# Binder mutations against a Halomonas DUF1993 domain-containing protein

The target was a DUF1993 domain-containing protein from Halomonas.

Target sequence: MTVQDTLVHYLERLTALMEKIERHDTARHGILQASLAPDMFPLHTQARIAANFALRACCRLARVPEVCFDAGDDRDDGEVNRYASVREQLDRSREFILALSIPRDPGDSPLGEDTAGHAVISLPMDEYVQAFALPNFFFHLSMVYAIARAEGVPLGKEDFDGYHRYPPGFSFLQ

Starting binder sequence: SLRKIRVRVRDDKGRIYYINWTEEDMEEGIEGLEEAVENSDDDDDDTERMAALAEMLKKKLREGADVIEIDERDARLLLAALQAYRQR

Backbone model:
């Protein structure tokens, strides 16, 4: 199973999470704008950043420049449009990654170059992917899950990974 | 910090996305386009587009452009050319 396959799988999981969140948000409770702290990104931004880390990882593995589907300020987003806008970004990101040709053999020892906040990083490609890009992808995916749980969306680990199964109403630690 | 060039891409539905290039990546992409044109046995539509794209990109670089606008077909040709250049 490649890094590309893993990221496609978890982008599908993120899309499914967003759909479940949207279904729960029938009264427009502002779940997309919720955050765990005043200085932390809201849920919709967490999802967009996760998609961007998937693209950053796969583009570097493919040795092409980074692609970004976040149109930024060009969009007129209402609350309904924000679910659709996030879904569009996730779908376009996943579709682009699926179509990407990633070499099996890296050849020369390529570097993964990126920015981390204000820092410039240049790492061996395996370290870049395994210690930076993948962990940050899962960090932001987990923030979507955590914020939604805090807002009362009935999520479980099966929603996160698609592997876990529990009986209805199961509570492991309570 | 490296000089960056944003390529603004319009897809077949009129939607916009961006590809974030360094000047070095762009120079390699242009070289890849030129090599693809030289190695082509066909003067088909893609070969003509690659040649025109390479010339336009070189002009934009000489002008110091920070943003370059292309359609999705040209973006795909440019990305494929860069990958081919880096695999040789």
């Amino acid at each position: 199973m490649t890094v590309q396959d893993t990221l496609v799988h978890y982008l599908e999981r993120l899309t499914a999470l967003m759909e479940k969140i949207e279904r729960h948000d029938t009264a427009r409770h502002g779940i997309l704008q919720a955050s765990l702290a005043p200085d932390m990104f809201p849920l919709h931004t967490q999802a967009r950043i996760a998609a961007n880390f998937a693209l950053r990882a796969c583009c570097r593995l493919a040795r092409v420049p980074e692609v970004c589907f976040d149109a930024g300020d060009d969009r007129d987003d209402g609350e309904v449009n924000r679910y659709a806008s996030v879904r569009e970004q996730l779908d376009r990101s996943r579709e682009f990654i699926l179509a990407l040709s990633i070499p099996r053999d890296p050849g020369d020892s390529p570097l993964g170059e990126d920015t981390a906040g204000h820092a410039v990083i240049s790492l061996p490609m395996d370290e870049y992917v395994q210690a930076f890009a993948l962990p940050n992808f899962f960090f932001h995916l987990s923030m979507v899950y955590a914020i939604a749980r805090a807002e009362g969306v009935p999520l479980g680990k099966e929603d996160f990974d698609g592997y876990h199964r529990y009986p209805p109403g199961f509570s492991f630690l309570q | 910090s490296l000089r960056k060039i944003r390529v603004r891409v319009r897809d077949d539905k009129g939607r916009i996305y961006y590809i974030n290039w360094t000047e070095e990546d762009m120079e390699e992409g242009i070289e890849g386009l030129e090599e693809a044109v030289e190695n082509s046995d066909d003067d088909d539509d893609d070969t003509e587009r690659m040649a025109a794209l390479a010339e336009m990109l070189k002009k934009k670089l000489r002008e110091g452009a920070d943003v370059i606008e292309i359609d999705e077909r040209d973006a795909r040709l440019l990305l494929a050319a860069l990958q081919a250049y880096r695999q040789r």

Nothing was measured in the lab: all structures and outcomes came from computational prediction.

## The Pro65 patch and the binder's second strand

The first trial, L82I in the binder's third helix, scored below the starting design, which remained the parent sequence. Leucine and isoleucine both rested against Pro65 in a target loop, so the contacts did not explain the difference. Isoleucine branches next to the backbone and may have suited the helix less well.

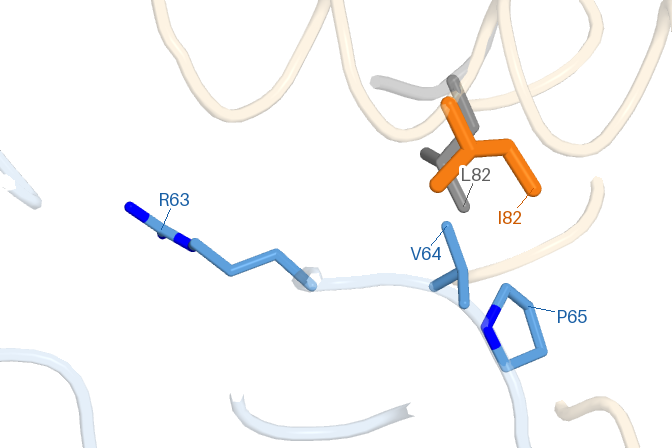
L82I beside target Arg63, Val64 and Pro65, with the old side chain in gray, the new one in orange and target residues in blue. These views use one predicted model apiece and draw its polar contacts as dashes; some don't hold up in repeat predictions, and the text doesn't count them.

I19K and W21L, made together in the binder's second strand, were predicted to be deleterious. Ile19 had touched target Pro65 and Val67, whereas lysine reached only Val67; Leu21 kept the tryptophan's contact with Pro65. Among other changes, binder Asp25 left Pro65 and binder Leu79 left target Val64. A charged side chain plausibly fitted this nonpolar patch poorly, although the smaller residue at position 21 could also have been responsible.

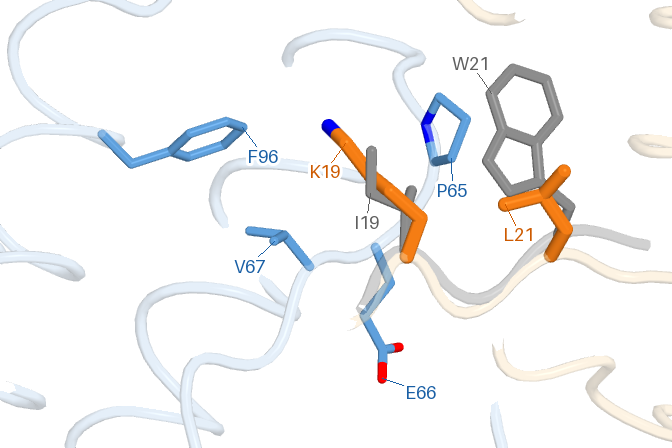
I19K and W21L with target Pro65, Glu66, Val67 and Phe96.

Pairing R15Y in the second strand with L79F in the third helix was predicted to be neutral, and neither was kept. Binder Arg15 had lain against target Arg92, placing like charges together. Tyrosine removed that pairing, touched target Phe69, Glu88 and Arg92, and hydrogen-bonded to the Phe69 backbone. Phe79 added target Pro65 and Val67 to the leucine's contacts with Val64 and Phe96. Meanwhile, binder Gln83 lost its hydrogen bonds to the target backbone and binder Tyr17 left Arg92, so gains and losses may have cancelled.

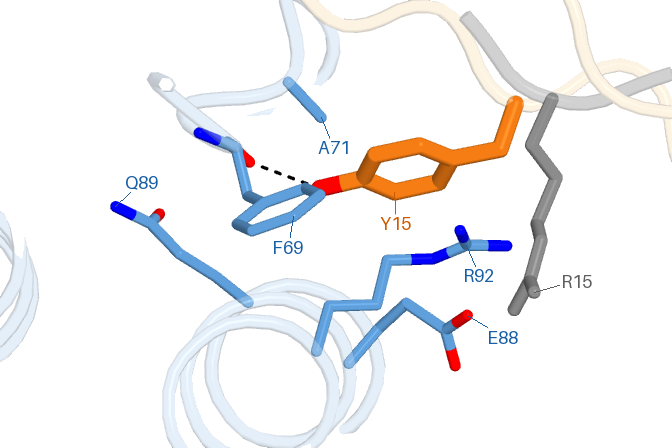
R15Y among target Phe69, Ala71, Glu88, Gln89 and Arg92.

With I16G, also in the second strand, the design was less likely to bind, by the model. Ile16 had only grazed target Arg92, and the glycine backbone formed a hydrogen bond to that residue, so no lost contact accounted for the result. Glycine is flexible and a poor strand former, and it may have loosened the strand that paired with the target backbone at Glu66 and Cys68.

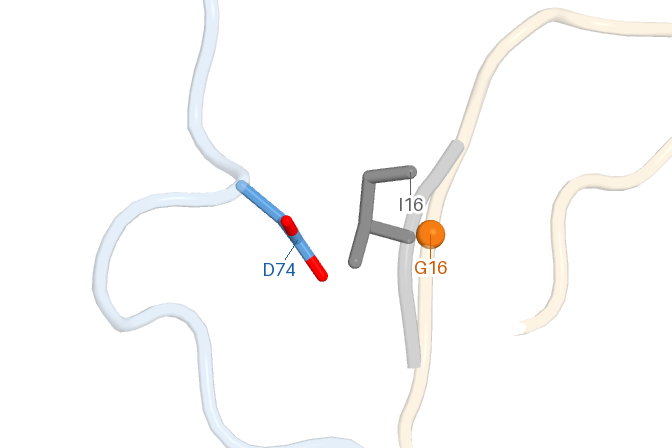
I16G shown with target Asp74.

The combination of I19L in the second strand and L82M in the third helix scored far below the parent sequence. Binder Ile19 and Leu82 had both met target Pro65, with Ile19 also covering Val67. The model could not place the mutant reliably, leaving no new contacts to interpret. Both replacements were hydrophobic, which suggested that side-chain shape mattered here too, but their effects could not be separated.

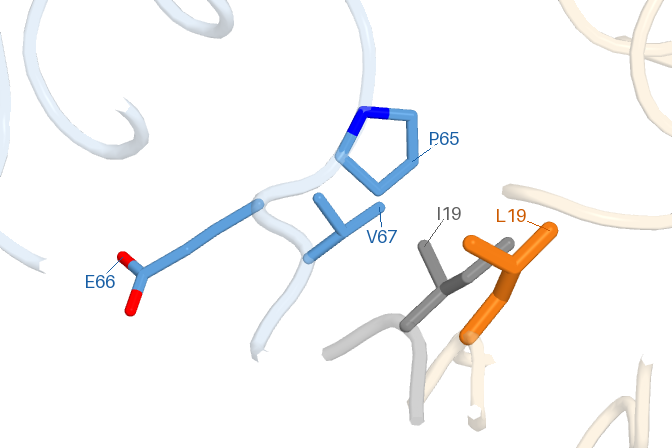
I19L shown with target Pro65, Glu66 and Val67.

## Along the target loop from Arg63 to Phe69

R86S, near the end of the third helix, scored about level with the parent sequence and was not retained. Arg86 had leaned on target Arg63 and hydrogen-bonded to its backbone, while serine made no lasting contact. Either those interactions were dispensable or changes elsewhere compensated, such as a new hydrogen bond from binder Asn20 to target Glu66.

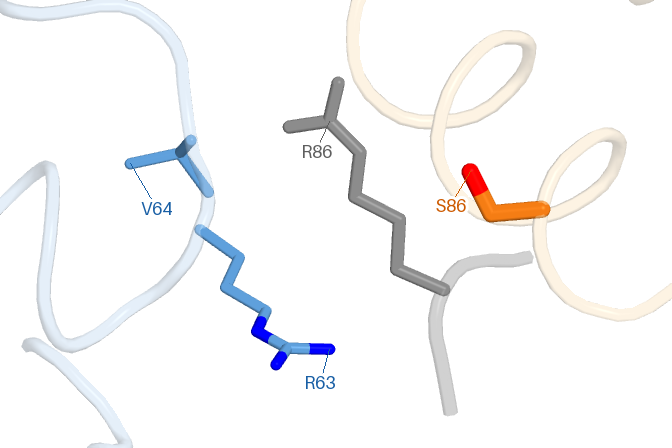
R86S near target Arg63 and Val64.

The second-strand pair I19W and W21M was expected to leave affinity about unchanged, so the parent sequence stood. Trp19 kept the isoleucine's contacts with target Pro65 and Val67 and extended to Phe96, while Met21 stayed on Pro65. Binder Leu79 lost Phe96 at the same time, and binder Gln83 lost its hydrogen bonds to the target backbone. The large ring seemed to redistribute the packing without improving it.

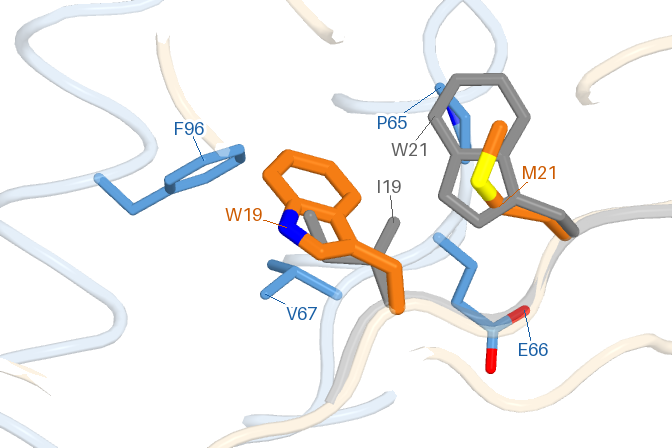
I19W and W21M alongside target Pro65, Glu66, Val67 and Phe96.

Y17A with W21R, in the same strand, was predicted to be strongly deleterious. Binder Tyr17 had spanned target Val67, Phe69 and Arg92, and binder Trp21 had covered Pro65; the mutant had no dependable docked arrangement. Alanine removed one aromatic ring, and arginine replaced the other with a charged group. Loss of nonpolar packing was a likely cause, though either mutation could have dominated.

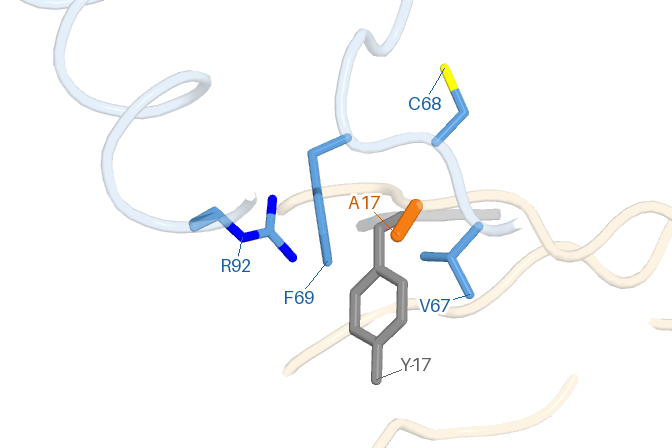
Y17A shown with target Val67, Cys68, Phe69 and Arg92.

At the same positions, Y17T and W21I were expected to reduce affinity. Thr17 still touched target Phe69 and hydrogen-bonded to Arg92, but no longer reached Val67. Ile21 remained on target Pro65. The binder shifted on the target, and its Arg15, Asp25 and Leu79 lost packing against Arg92, Pro65 and Val64, respectively. The smaller, branched side chains may have filled this surface less well than the rings had.

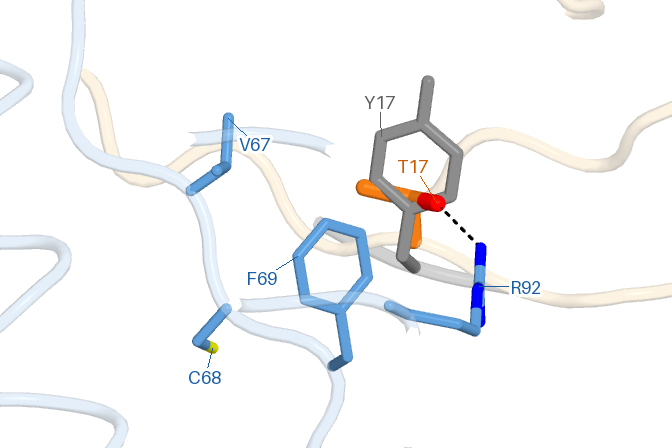
Y17T beside target Val67, Cys68, Phe69 and Arg92.

The next trial combined Y17F and W21F, which scored above the parent sequence and were both carried forward. Phe17 lay against target Val67 and Phe69, giving up the tyrosine's contact with Arg92. Phe21 stayed on target Pro65, which binder Leu79 now touched as well. Phenylalanine offers a flat ring without a polar group, which probably suited these nonpolar residues. The benefit belonged to the pair, since neither mutation was tried alone.

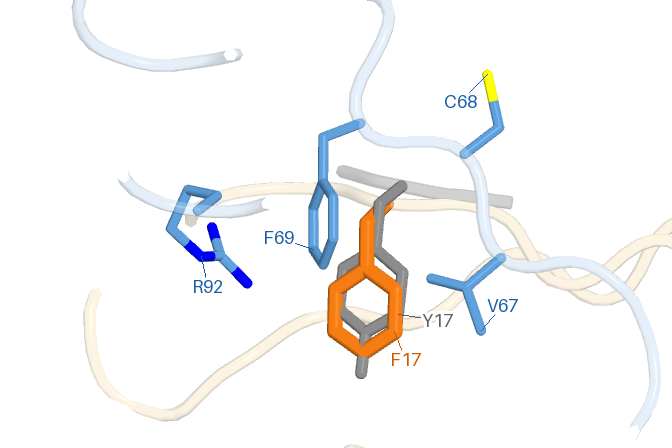
Y17F beside target Val67, Cys68, Phe69 and Arg92.

## The third helix, target Arg92 and the interface rim

Made on the new parent sequence, Q83W in the third helix was predicted to be neutral and was not kept. Gln83 had hydrogen-bonded to the backbone of target Ala62 and Ser101 and touched Val64, whereas tryptophan found no consistent partner. The glutamine's bonds may have contributed little, as is common for polar contacts that compete with water. New contacts from binder Leu2 to target Glu113 and Asp114 could also have masked a loss.

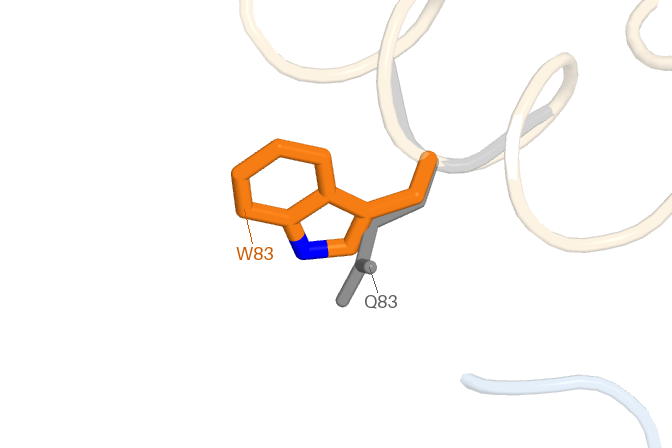
Q83W with the old binder overlaid on the new pose and no target residue near enough to draw.

D11H, in the binder's first strand, made binding less likely according to the model. Asp11 had formed a salt bridge with target Arg92, and histidine merely rested against that arginine. Binder Arg15 also lost its packing there, and binder Arg8 and Tyr18 lost polar contacts with target Asp74. Histidine is mostly uncharged at neutral pH, so the simplest reading was that Arg92 favored an acidic partner.

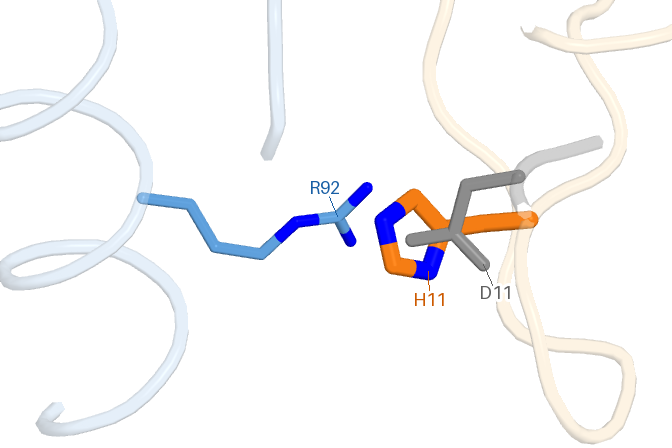
D11H next to target Arg92.

Q87I, at the tip of the third helix, was predicted to be beneficial and joined the parent sequence. Both side chains touched target Pro103, but isoleucine presumably offered a better nonpolar match to the proline ring. The contacts of binder Arg8 and Tyr18 with target Asp74 disappeared here too, as did that of binder Leu79 with Pro65, suggesting that none was essential. This also pointed toward Arg92 as the source of the D11H penalty.

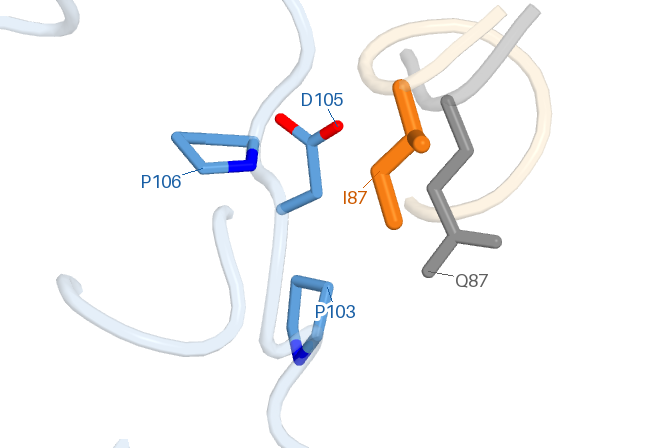
Q87I with target Pro103, Asp105 and Pro106.

In the binder's first helix, D25Y scored below the updated parent sequence. Tyrosine touched target Pro65 as aspartate had, and binder Gln83 gained packing against target Val64. These contacts offered no clear reason for the decline, but another aromatic ring near Pro65 evidently did not help from this position.

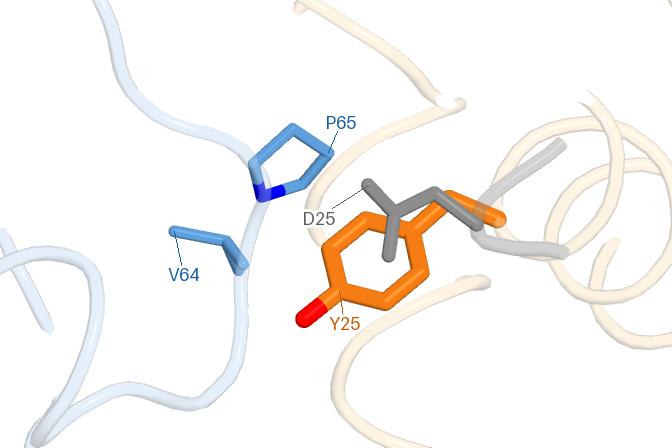
D25Y near target Val64 and Pro65.

I16Y, in the second strand, was expected to make little difference to affinity and was not adopted. Both residues hydrogen-bonded to target Arg92 through their backbone, an interaction that needs no particular side chain. Isoleucine and tyrosine both sit comfortably in strands, so this result and the earlier glycine mutation were consistent with a mainly structural role for position 16.

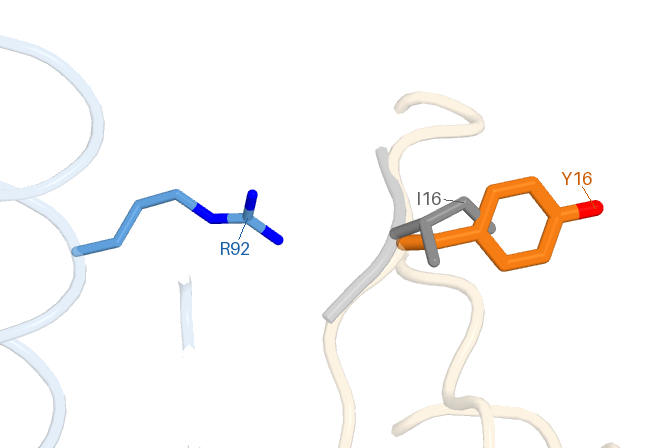
I16Y next to target Arg92.

## The interface as a whole

The best design carried Y17F, W21F and Q87I. It scored above the starting design, and its interface was predicted with confidence.

Final binder sequence: SLRKIRVRVRDDKGRIFYINFTEEDMEEGIEGLEEAVENSDDDDDDTERMAALAEMLKKKLREGADVIEIDERDARLLLAALQAYRIR

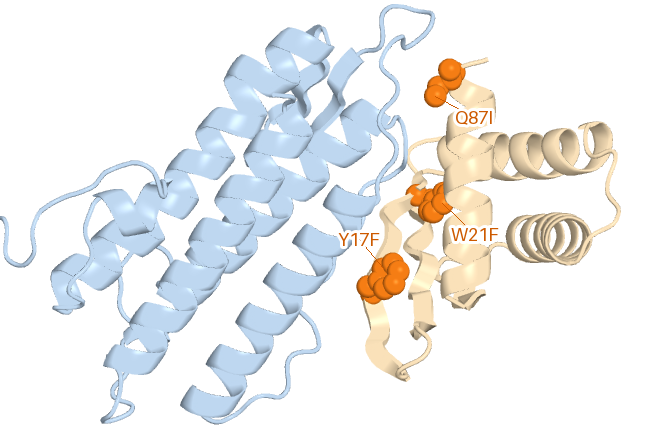
The whole final complex, with the target in pale blue, the binder in pale orange and the side chains that differ from the start as orange spheres.

The predictions favored a binder that paired a strand with the target loop, joining the backbones of binder Tyr18 and Asn20 to target Cys68 and Glu66, and surrounded that pairing with nonpolar side chains. Phenylalanines at binder positions 17 and 21 were the best combination tried for covering target Val67, Phe69 and Pro65. Binder Ile19 and Leu82 completed the packing around Pro65, while binder Leu79 met target Val64 and Phe96. At the edges, the model preferred isoleucine at position 87 against target Pro103 and the acidic Asp11 opposite target Arg92. The polar contacts of binder Gln83 and Arg86 could each be given up at little predicted cost.

The changes to avoid, by these predictions, were glycine at binder position 16, isoleucine at 82, tyrosine at 25 and histidine in place of the acid at 11. Paired mutations that put small or charged residues among positions 17, 19 and 21 also fared poorly, as did the seemingly conservative I19L with L82M. Larger rings at 19 or 79 brought no net gain in the pairs tried, so the model appeared to favor well-fitted nonpolar side chains over sheer bulk.